The target is the tRNA threonylcarbamoyladenosine biosynthesis protein TsaE from Flavobacteriales.

Target sequence: MVSHTFEIASQAELADLAPQIVVALKDSLVLFKGEMGAGKTTLIKSLCKALGVKDEVSSPTFSLVNEYQGAKGEQIFHFDWYRLEDESEAWDMGWEDYLDRGDYLFMEWPEKISTLIPPDFALIEIEVTSAESRIIRLSHHHE

Starting nanobody, numbered sequentially along the chain: DVQLQASGGGSVQAGGSLRLSCVASQNIFGRAIVGWYRQVPGSQRERVALIAGDRTYYAGSVEGRFTISRDNAKNSIYLQMNNLKPEDSAVYYCRAFRRRSYWGQGTQVTVSS

This is the structural model for those sequences.
């Protein structure tokens, strides 16, 4: 189900790649998978910049989610479940209400809430191939 | 166009029971996140119960009294409401989410003391 494969030699290439990824997305919900340090947050920063976000983008800390606005008024939510201790915390915050509000939902560590993930989403997988190089795979999952 | 139709509402005295049903016009309830919400006029819609995967979630105010269930063969979800209280009076809406949300039109529940 992989629809796009991007090979990059360094982070510097993300600025040119990010607009291509944005155009290729078919779902508002975008899950990011990759090992720690693979570049998930860095890629999300590049995607937000391609969407015209002017604010500094960083992973959420206490709120589990940060909200940004794109140049065309897009509502963008960046979730990071790394510190989540139980899926009920995602339920308690009402994360599913964001599914109707967001033009883009970028989600790191989706494995932490796997039972709360709806069946239709885009998946971005980042494979580390060297110290600076990565393979980025985009797929769409529709059951 | 996917349509959700909620039914089973009505008037009951406190302590009574009702069973709400929600039927989809297309097979959408499979692995979708599904749930029931309720709204009193002038208030925000509140979450009542949710099925996500094999897990269920309930608002604290209804836990132990309400049970959400899904029957994929009938393309339906249900809300069994027991030991109803006047505070449970609201319009109840079903919701299914896959790529986007689909909402039912609502069914009125009125609990009198």
């Amino acid at each position: 189900m992989v629809s796009h494969t991007f090979e990059i030699a360094s982070q510097a290439e993300l600025a040119d790649l990010a607009p291509q990824i944005v155009v290729a997305l078919k779902d508002s919900l975008v899950l990011f998978k990759g090992e720690m340090g693979a570049g998930k947050t860095t890629l999300i920063k590049s995607l937000c910049k391609a969407l015209g976000v002017k604010d500094e983008v960083s992973s959420p800390t206490f709120s589990l989610v940060n909200e940004y606005q794109g140049a065309k008024g897009e509502q963008i939510f960046h979730f990071d479940w790394y510190r989540l201790e139980d899926e009920s915390e995602a339920w308690d915050m009402g994360w599913e209400d964001y599914l109707d509000r967001g033009d883009y939902l970028f989600m790191e560590w989706p494995e932490k809430i796997s039972t709360l993930i709806p069946p239709d989403f885009a998946l971005i997988e980042i494979e580390v191939t060297s110290a600076e190089s990565r393979i980025i795979r985009l797929s769409h999952h529709h059951e | 166009d996917v349509q959700l139709q909620a039914s089973g509402g009505g008037s009951v005295q406190a302590g009574g029971s009702l069973r709400l049903s929600c039927v989809a016009s297309q097979n959408i309830f499979g692995r979708a996140i599904v749930g029931w919400y309720r709204q009193v006029p002038g208030s925000q819609r509140e979450r009542v119960a949710l099925i996500a995967g094999d897990r269920t979630y309930y608002a604290g105010s209804v836990e132990g009294r309400f049970t959400i269930s899904r029957d994929n063969a009938k393309n339906s979800i249900y809300l069994q409401m027991n030991n109803l209280k006047p505070e449970d009076s609201a319009v109840y809406y079903c919701r299914a989410f896959r790529r986007r949300s689909y909402w039912g039109q609502g069914t009125q529940v009125t609990v009198s003391s």

Every structure and outcome here is a computed view of the interface, not a laboratory measurement.

The first mutant has lysine in place of Arg55, a CDR2 residue that forms a salt bridge with the target's Glu87 and rests against its Thr115. With lysine in place, predicted binding stays about level. Both contacts survive, which suggests that either long, positive side chain can serve here. The starting design remains the baseline.

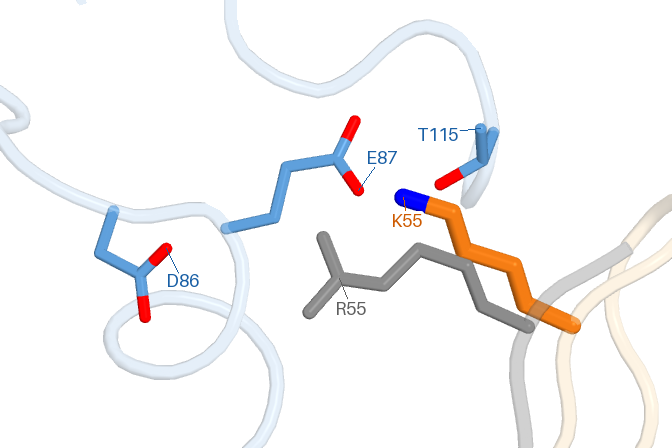
Lysine in place of Arg55 near the target's Glu87 and Thr115, with the old side chain gray, the new one orange and target residues blue. These views use one predicted model apiece and draw its polar contacts as dashes; the text goes by what most predictions agree on, which may be fewer bonds.

Next come asparagine in place of Ala52 and tyrosine in place of Arg98. The CDR2 alanine touches the target's Leu116, while the CDR3 arginine lies against its Pro119 and pairs with its Asp120. Together the edits greatly weaken predicted binding and are discarded. No reliable pose emerges, so crowding at position 52 and a lost charge pair at 98 are only possible explanations.

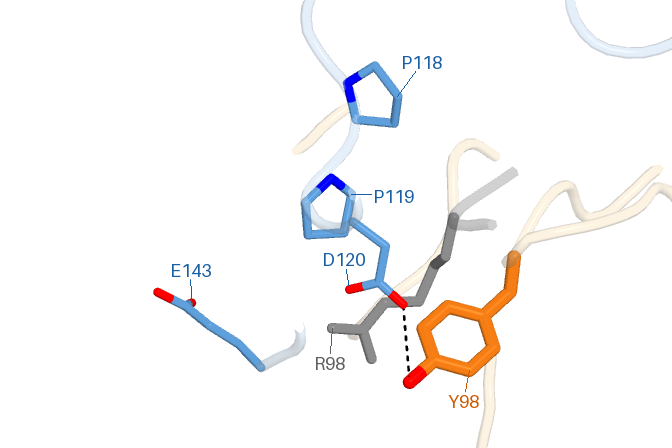
Tyrosine in place of Arg98, with the target's Pro119 and Asp120.

Arginine in place of Ile33 arrives with glycine in place of Arg55. The isoleucine, in CDR1, sits against the target's Leu116 and Pro118, and the original arginine pairs with its Glu87. This combination seems to hurt modelled binding badly, and the baseline stands. The binder cannot be placed with confidence. A charge on a nonpolar patch could be responsible, as could the removal of a salt bridge.

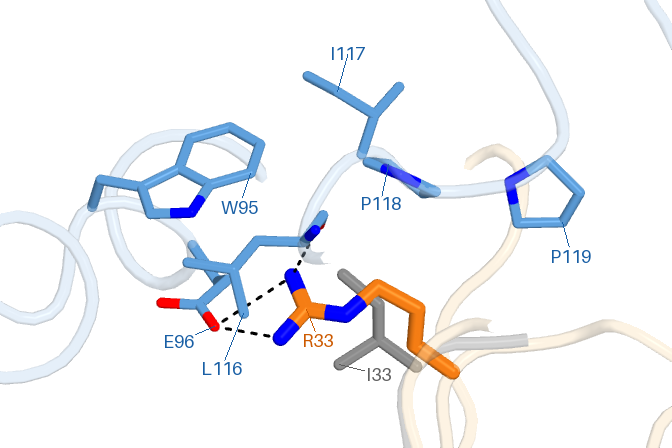
Arginine in place of Ile33, with the target's Leu116, Ile117 and Pro118.

Another mutant has serine in place of Gly53, which grazes the target's Thr115 from CDR2, and threonine in place of Ser101, a CDR3 residue that hydrogen-bonds to the target's Asp100 through both backbone and side chain. For this binder, the pair is predicted to hinder binding and is dropped. The new serine contacts Thr115 and bonds to its backbone. The threonine presses against Asp100 and keeps one hydrogen bond but loses the backbone one, perhaps because its branched shape fits less comfortably.

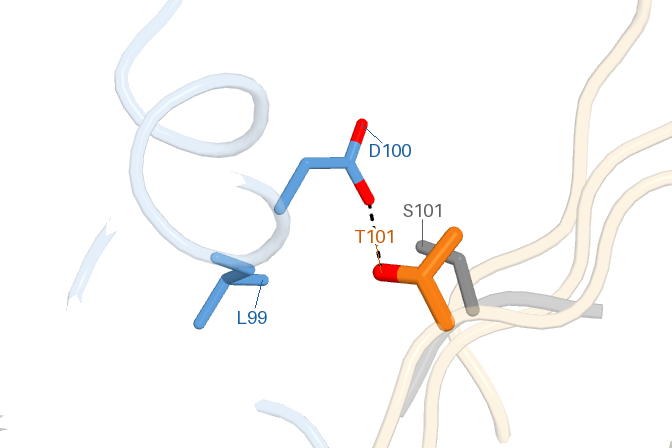
Threonine in place of Ser101, beside the target's Leu99 and Asp100.

Arginine in place of Gly53 is then tried alone, again replacing a glancing contact with the target's Thr115. With arginine in place, predicted binding rises, and this mutant becomes the baseline. The side chain lies along Thr115 and hydrogen-bonds to the target's backbone at Ser114 and Ile117. Its length and multiple donors probably let it reach carbonyl oxygens that glycine leaves unused.

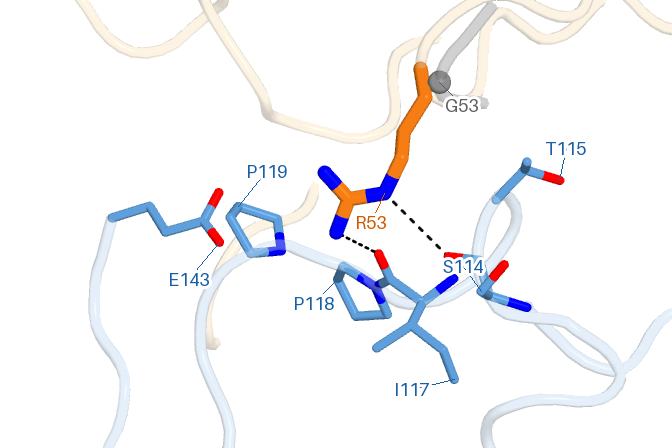
Arginine in place of Gly53, near the target's Ser114, Thr115 and Ile117.

The next mutant carries leucine in place of Tyr57 and leucine in place of Phe97. The CDR2 tyrosine leans on the target's Trp91 and Leu116, and the CDR3 phenylalanine on its Leu99 and Pro118. The edits leave computed binding essentially unchanged and are not carried forward. Leu57 retains the target's Trp91, Leu97 meets its Glu96 and Leu99, and the binder's Arg31 slips off the target's Pro119. Nonpolar bulk may suffice at these two sites without aromatic rings.

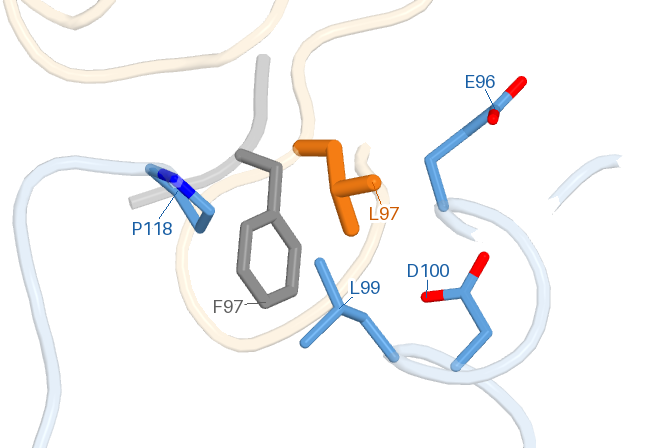
Leucine in place of Phe97, with the target's Glu96, Leu99 and Pro118.

Methionine in place of Leu50 changes a CDR2 residue that rests on the target's Trp91. The prediction is that this hurts binding, so leucine stays. Methionine still touches Trp91, and the binder's Arg98 even gains packing against the target's Asp120, so the contacts do not explain the decline. Leucine's less flexible shape may simply suit the ring better.

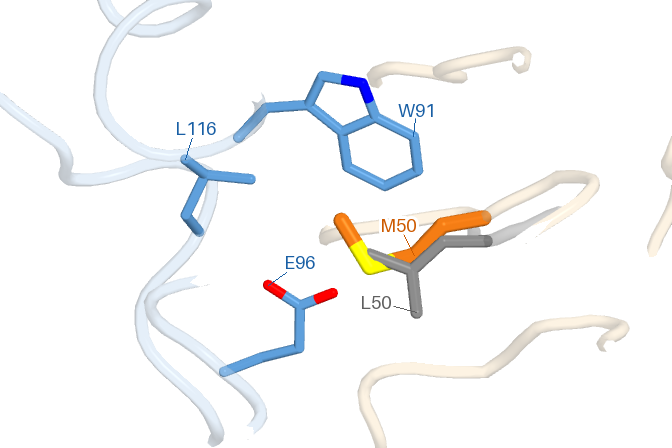
Methionine in place of Leu50, beside the target's Trp91.

Valine in place of Ile33 trims one carbon from the side chain spanning the target's Leu116 and Pro118. For this binder, the edit is expected to hinder binding, and it is set aside. Valine reaches only Pro118, and the binder's Arg99 loses its packing against the target's His142. The nonpolar patch appears to need isoleucine's full reach.

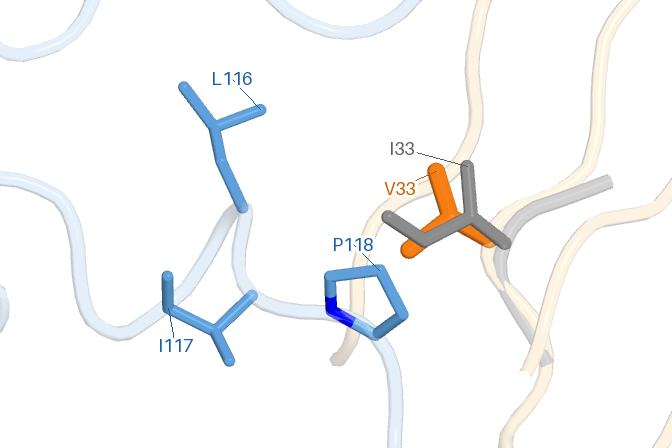
Valine in place of Ile33, with the target's Leu116 and Pro118.

Alanine in place of Arg95 alters a CDR3 residue that hydrogen-bonds to the backbone of the target's Glu96 and forms a salt bridge with its Asp100. With alanine in place, predicted binding falls sharply, and the baseline is kept. There is no trustworthy pose to inspect, but a methyl group can make neither interaction. The arginine likely anchors the binder to this acidic stretch.

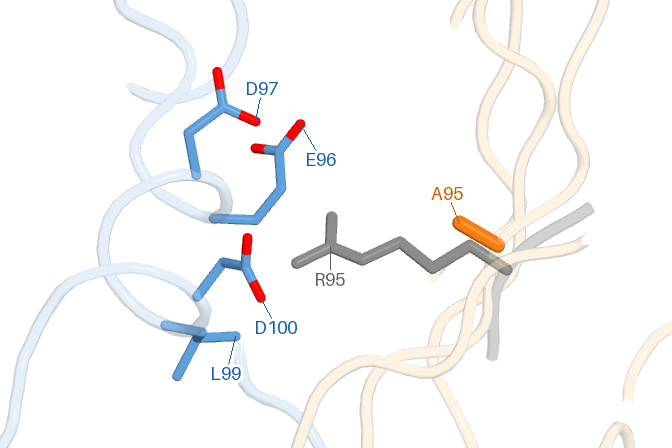
Alanine in place of Arg95, with the target's Glu96, Asp97 and Asp100.

Aspartate in place of Tyr58 is combined with tyrosine in place of Arg99. Position 58, in CDR2, only brushes the target's Trp91. The CDR3 arginine pairs with the target's Asp27, lies against its Asp120 and His142, and hydrogen-bonds to that histidine. The edits severely weaken modelled binding, and neither is kept. Asp58 remains marginal, while Tyr99 holds only the Asp120 contact. Losing the arginine's network is a plausible cause, though adding negative charge near an acidic surface may contribute.

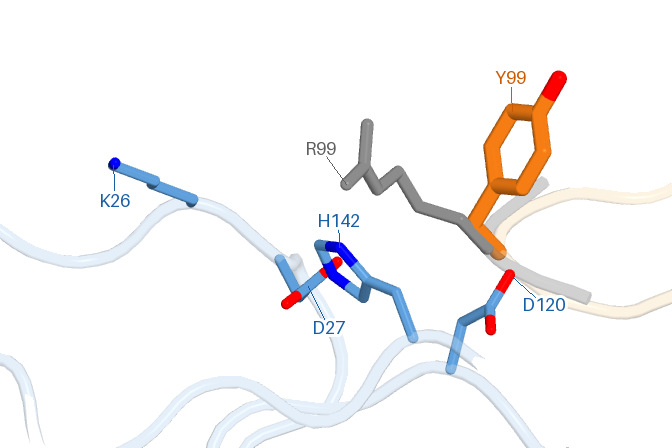
Tyrosine in place of Arg99, near the target's Asp27, Asp120 and His142.

Tyrosine in place of Arg99 appears again, now with asparagine in place of Arg55. In the baseline, these arginines pair with the target's Asp27 and Glu87, respectively. This combination also seems very damaging to predicted binding and is discarded. Both salt bridges vanish, leaving the asparagine against the target's Thr115 and the tyrosine against its Asp120. Suspicion falls on the edit shared by the two mutants, although neither isolates it.

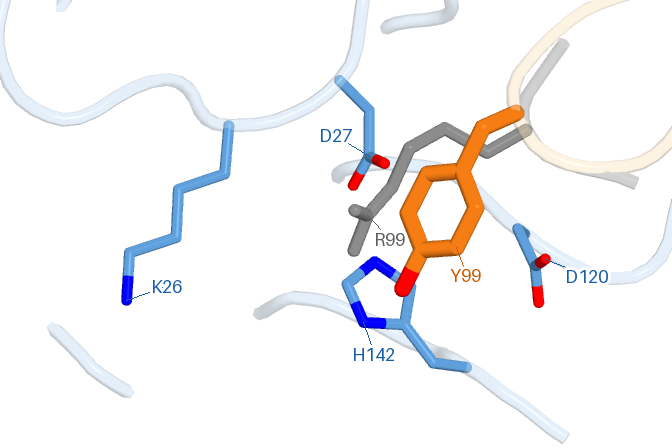
Tyrosine in place of Arg99 in this second pairing, with the target's Asp27, Asp120 and His142.

The following mutant has phenylalanine in place of Arg31, a CDR1 residue lying against the target's Pro119 and Glu143, and valine in place of Leu50, which contacts its Trp91. For this binder, the edits hinder computed binding, so the baseline holds. The phenylalanine only skims its two neighbours, the valine still meets Trp91, and the binder's Arg98 adds packing on the target's Asp120. Looser contact at 31 or a smaller side chain at 50 could account for the result.

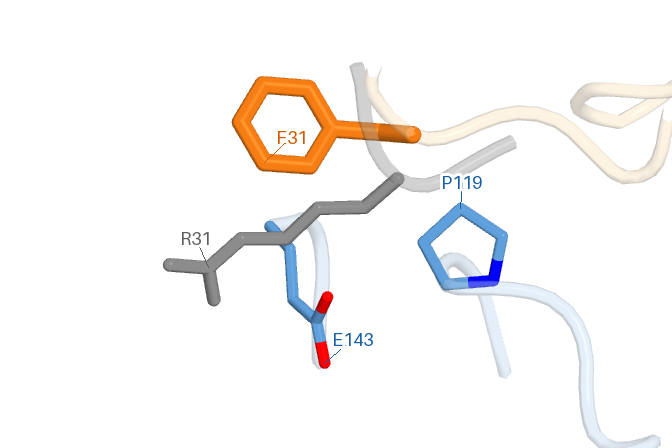
Phenylalanine in place of Arg31, beside the target's Pro119 and Glu143.

Lysine in place of Tyr58 comes with arginine in place of Ser101. The tyrosine scarcely reaches the target's Trp91, and the serine hydrogen-bonds to its Asp100. With both edits in place, predicted binding drops steeply, and they are dropped. Lys58 stays peripheral, Arg101 packs against Asp100 and forms a salt bridge with it, and the binder's Arg99 loses its hydrogen bond to the target's His142. Extra bulk may disturb CDR3, or Tyr58 may support the nanobody's own structure. A new salt bridge evidently guarantees no gain.

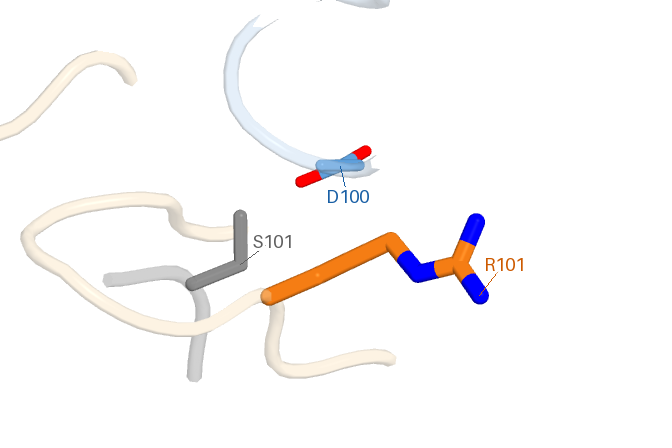
Arginine in place of Ser101, beside the target's Asp100.

Serine in place of Ala52 is paired with leucine in place of Phe97. The alanine touches the target's Leu116, and the phenylalanine its Leu99 and Pro118. The edits strengthen predicted binding, and both join Arg53 in the baseline. The serine contacts the target's Trp91 and Leu116 and bonds to the latter's backbone, while the leucine meets its Glu96, Leu99 and Asp100.

Elsewhere, the binder's Arg31 gains a salt bridge to the target's Asp120, and Ile33 reaches the target's Trp95 and Glu96. The binder's Arg47, Arg53 and Tyr57 each give up an interaction, with the target's Trp91, Ser114 and Leu116, respectively. The serine's hydrogen bond is an appealing explanation, but neither edit is tested alone.

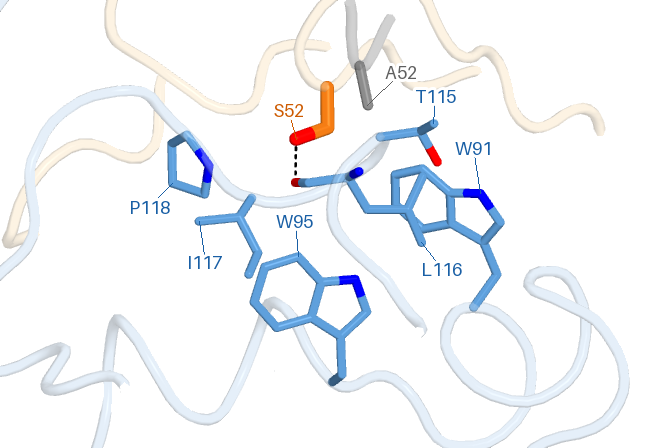
Serine in place of Ala52, near the target's Trp91 and Leu116.

Now come asparagine in place of Arg31 and glycine in place of Ser52. The arginine touches the target's Pro119 and Glu143 and pairs with its Asp120, while the serine engages its Trp91 and Leu116. In the prediction, these edits seem to help binding, and the mutant becomes the baseline. The pose shifts. Asn31 keeps the Pro119 contact and bonds to the backbone of Glu143, while Gly52 just grazes the target's Thr115.

The binder's Ile33 trades the target's Trp95 and Glu96 for its Leu116 and Ile117. In the binder's framework, Tyr37 gains a hydrogen bond to Glu96 as Arg47 loses its salt bridge there. The smaller residues may let the whole interface settle differently, making the serine's hydrogen bond dispensable.

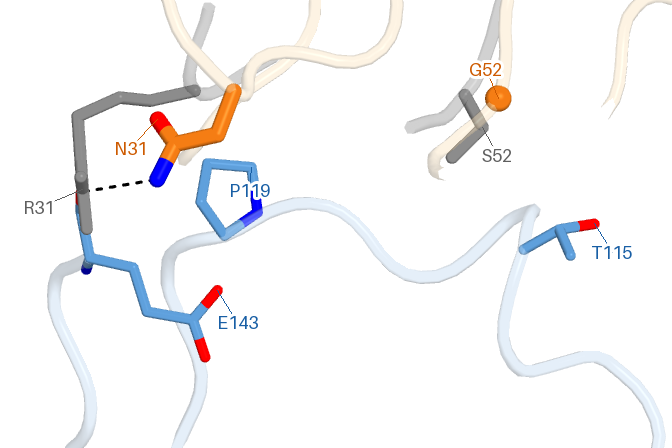
Asparagine in place of Arg31 and glycine in place of Ser52, with the old binder overlaid on the new pose near the target's Thr115, Pro119 and Glu143.

Asparagine in place of Arg95 changes a residue that now forms salt bridges with the target's Asp97 and Asp100. For this binder, the edit is predicted to hinder binding severely, and arginine is retained. The binder adopts a different pose, in which the asparagine has no consistent contact with the target. Taken with the alanine mutant, this suggests that the site needs length and positive charge, which a small polar group cannot supply.

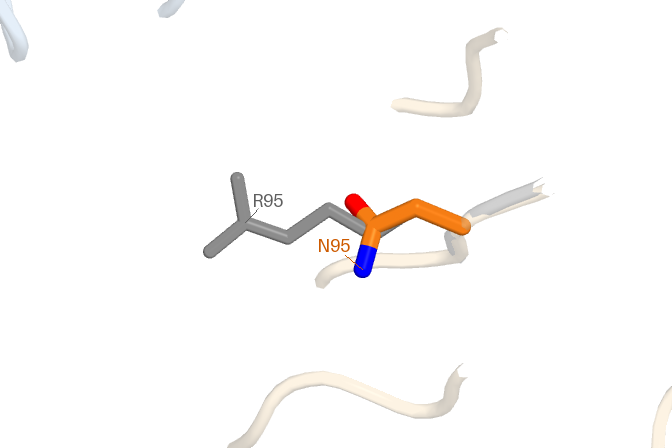
Asparagine in place of Arg95, with the old binder overlaid on the new pose.

The best design overall has asparagine in place of Arg31, glycine in place of Ala52, arginine in place of Gly53 and leucine in place of Phe97. It is predicted to bind far better than the start, with moderate confidence in its modelled interface.

Final sequence: DVQLQASGGGSVQAGGSLRLSCVASQNIFGNAIVGWYRQVPGSQRERVALIGRDRTYYAGSVEGRFTISRDNAKNSIYLQMNNLKPEDSAVYYCRALRRRSYWGQGTQVTVSS

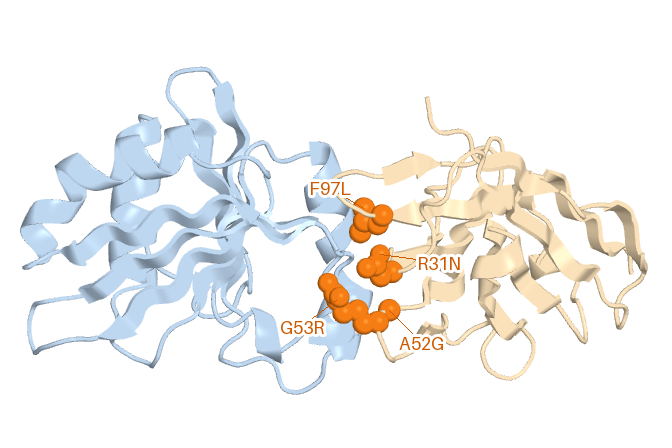
The whole final complex, with the target pale blue, the binder pale orange and side chains that differ from the start as orange spheres.

Against this target, the predictions favor a binder that combines well-placed arginines with closely fitted nonpolar groups. In CDR3, Arg95 faces the target's Asp97 and Asp100, Arg98 its Asp120, and Arg99 its Asp27 and His142, with the clearest evidence for Arg95. In CDR2, Arg53 bonds to the target's backbone around Ser114 to Pro118, and position 55 accepts arginine or lysine. The favored nonpolar contacts are Ile33 on the target's Leu116 to Pro118 and Leu50 on its Trp91, while binder positions 57 and 97 tolerate leucine as well as their original rings. Asparagine at 31 and glycine at 52 are favored as a pair.

The predictions argue against shortening the binder's Ile33, substituting its Leu50, or exchanging its CDR3 arginines for neutral residues. More tentatively, since the evidence comes from paired edits, they also discourage a charge at binder position 33 or 58 and anything bulkier than serine at 52 or 101.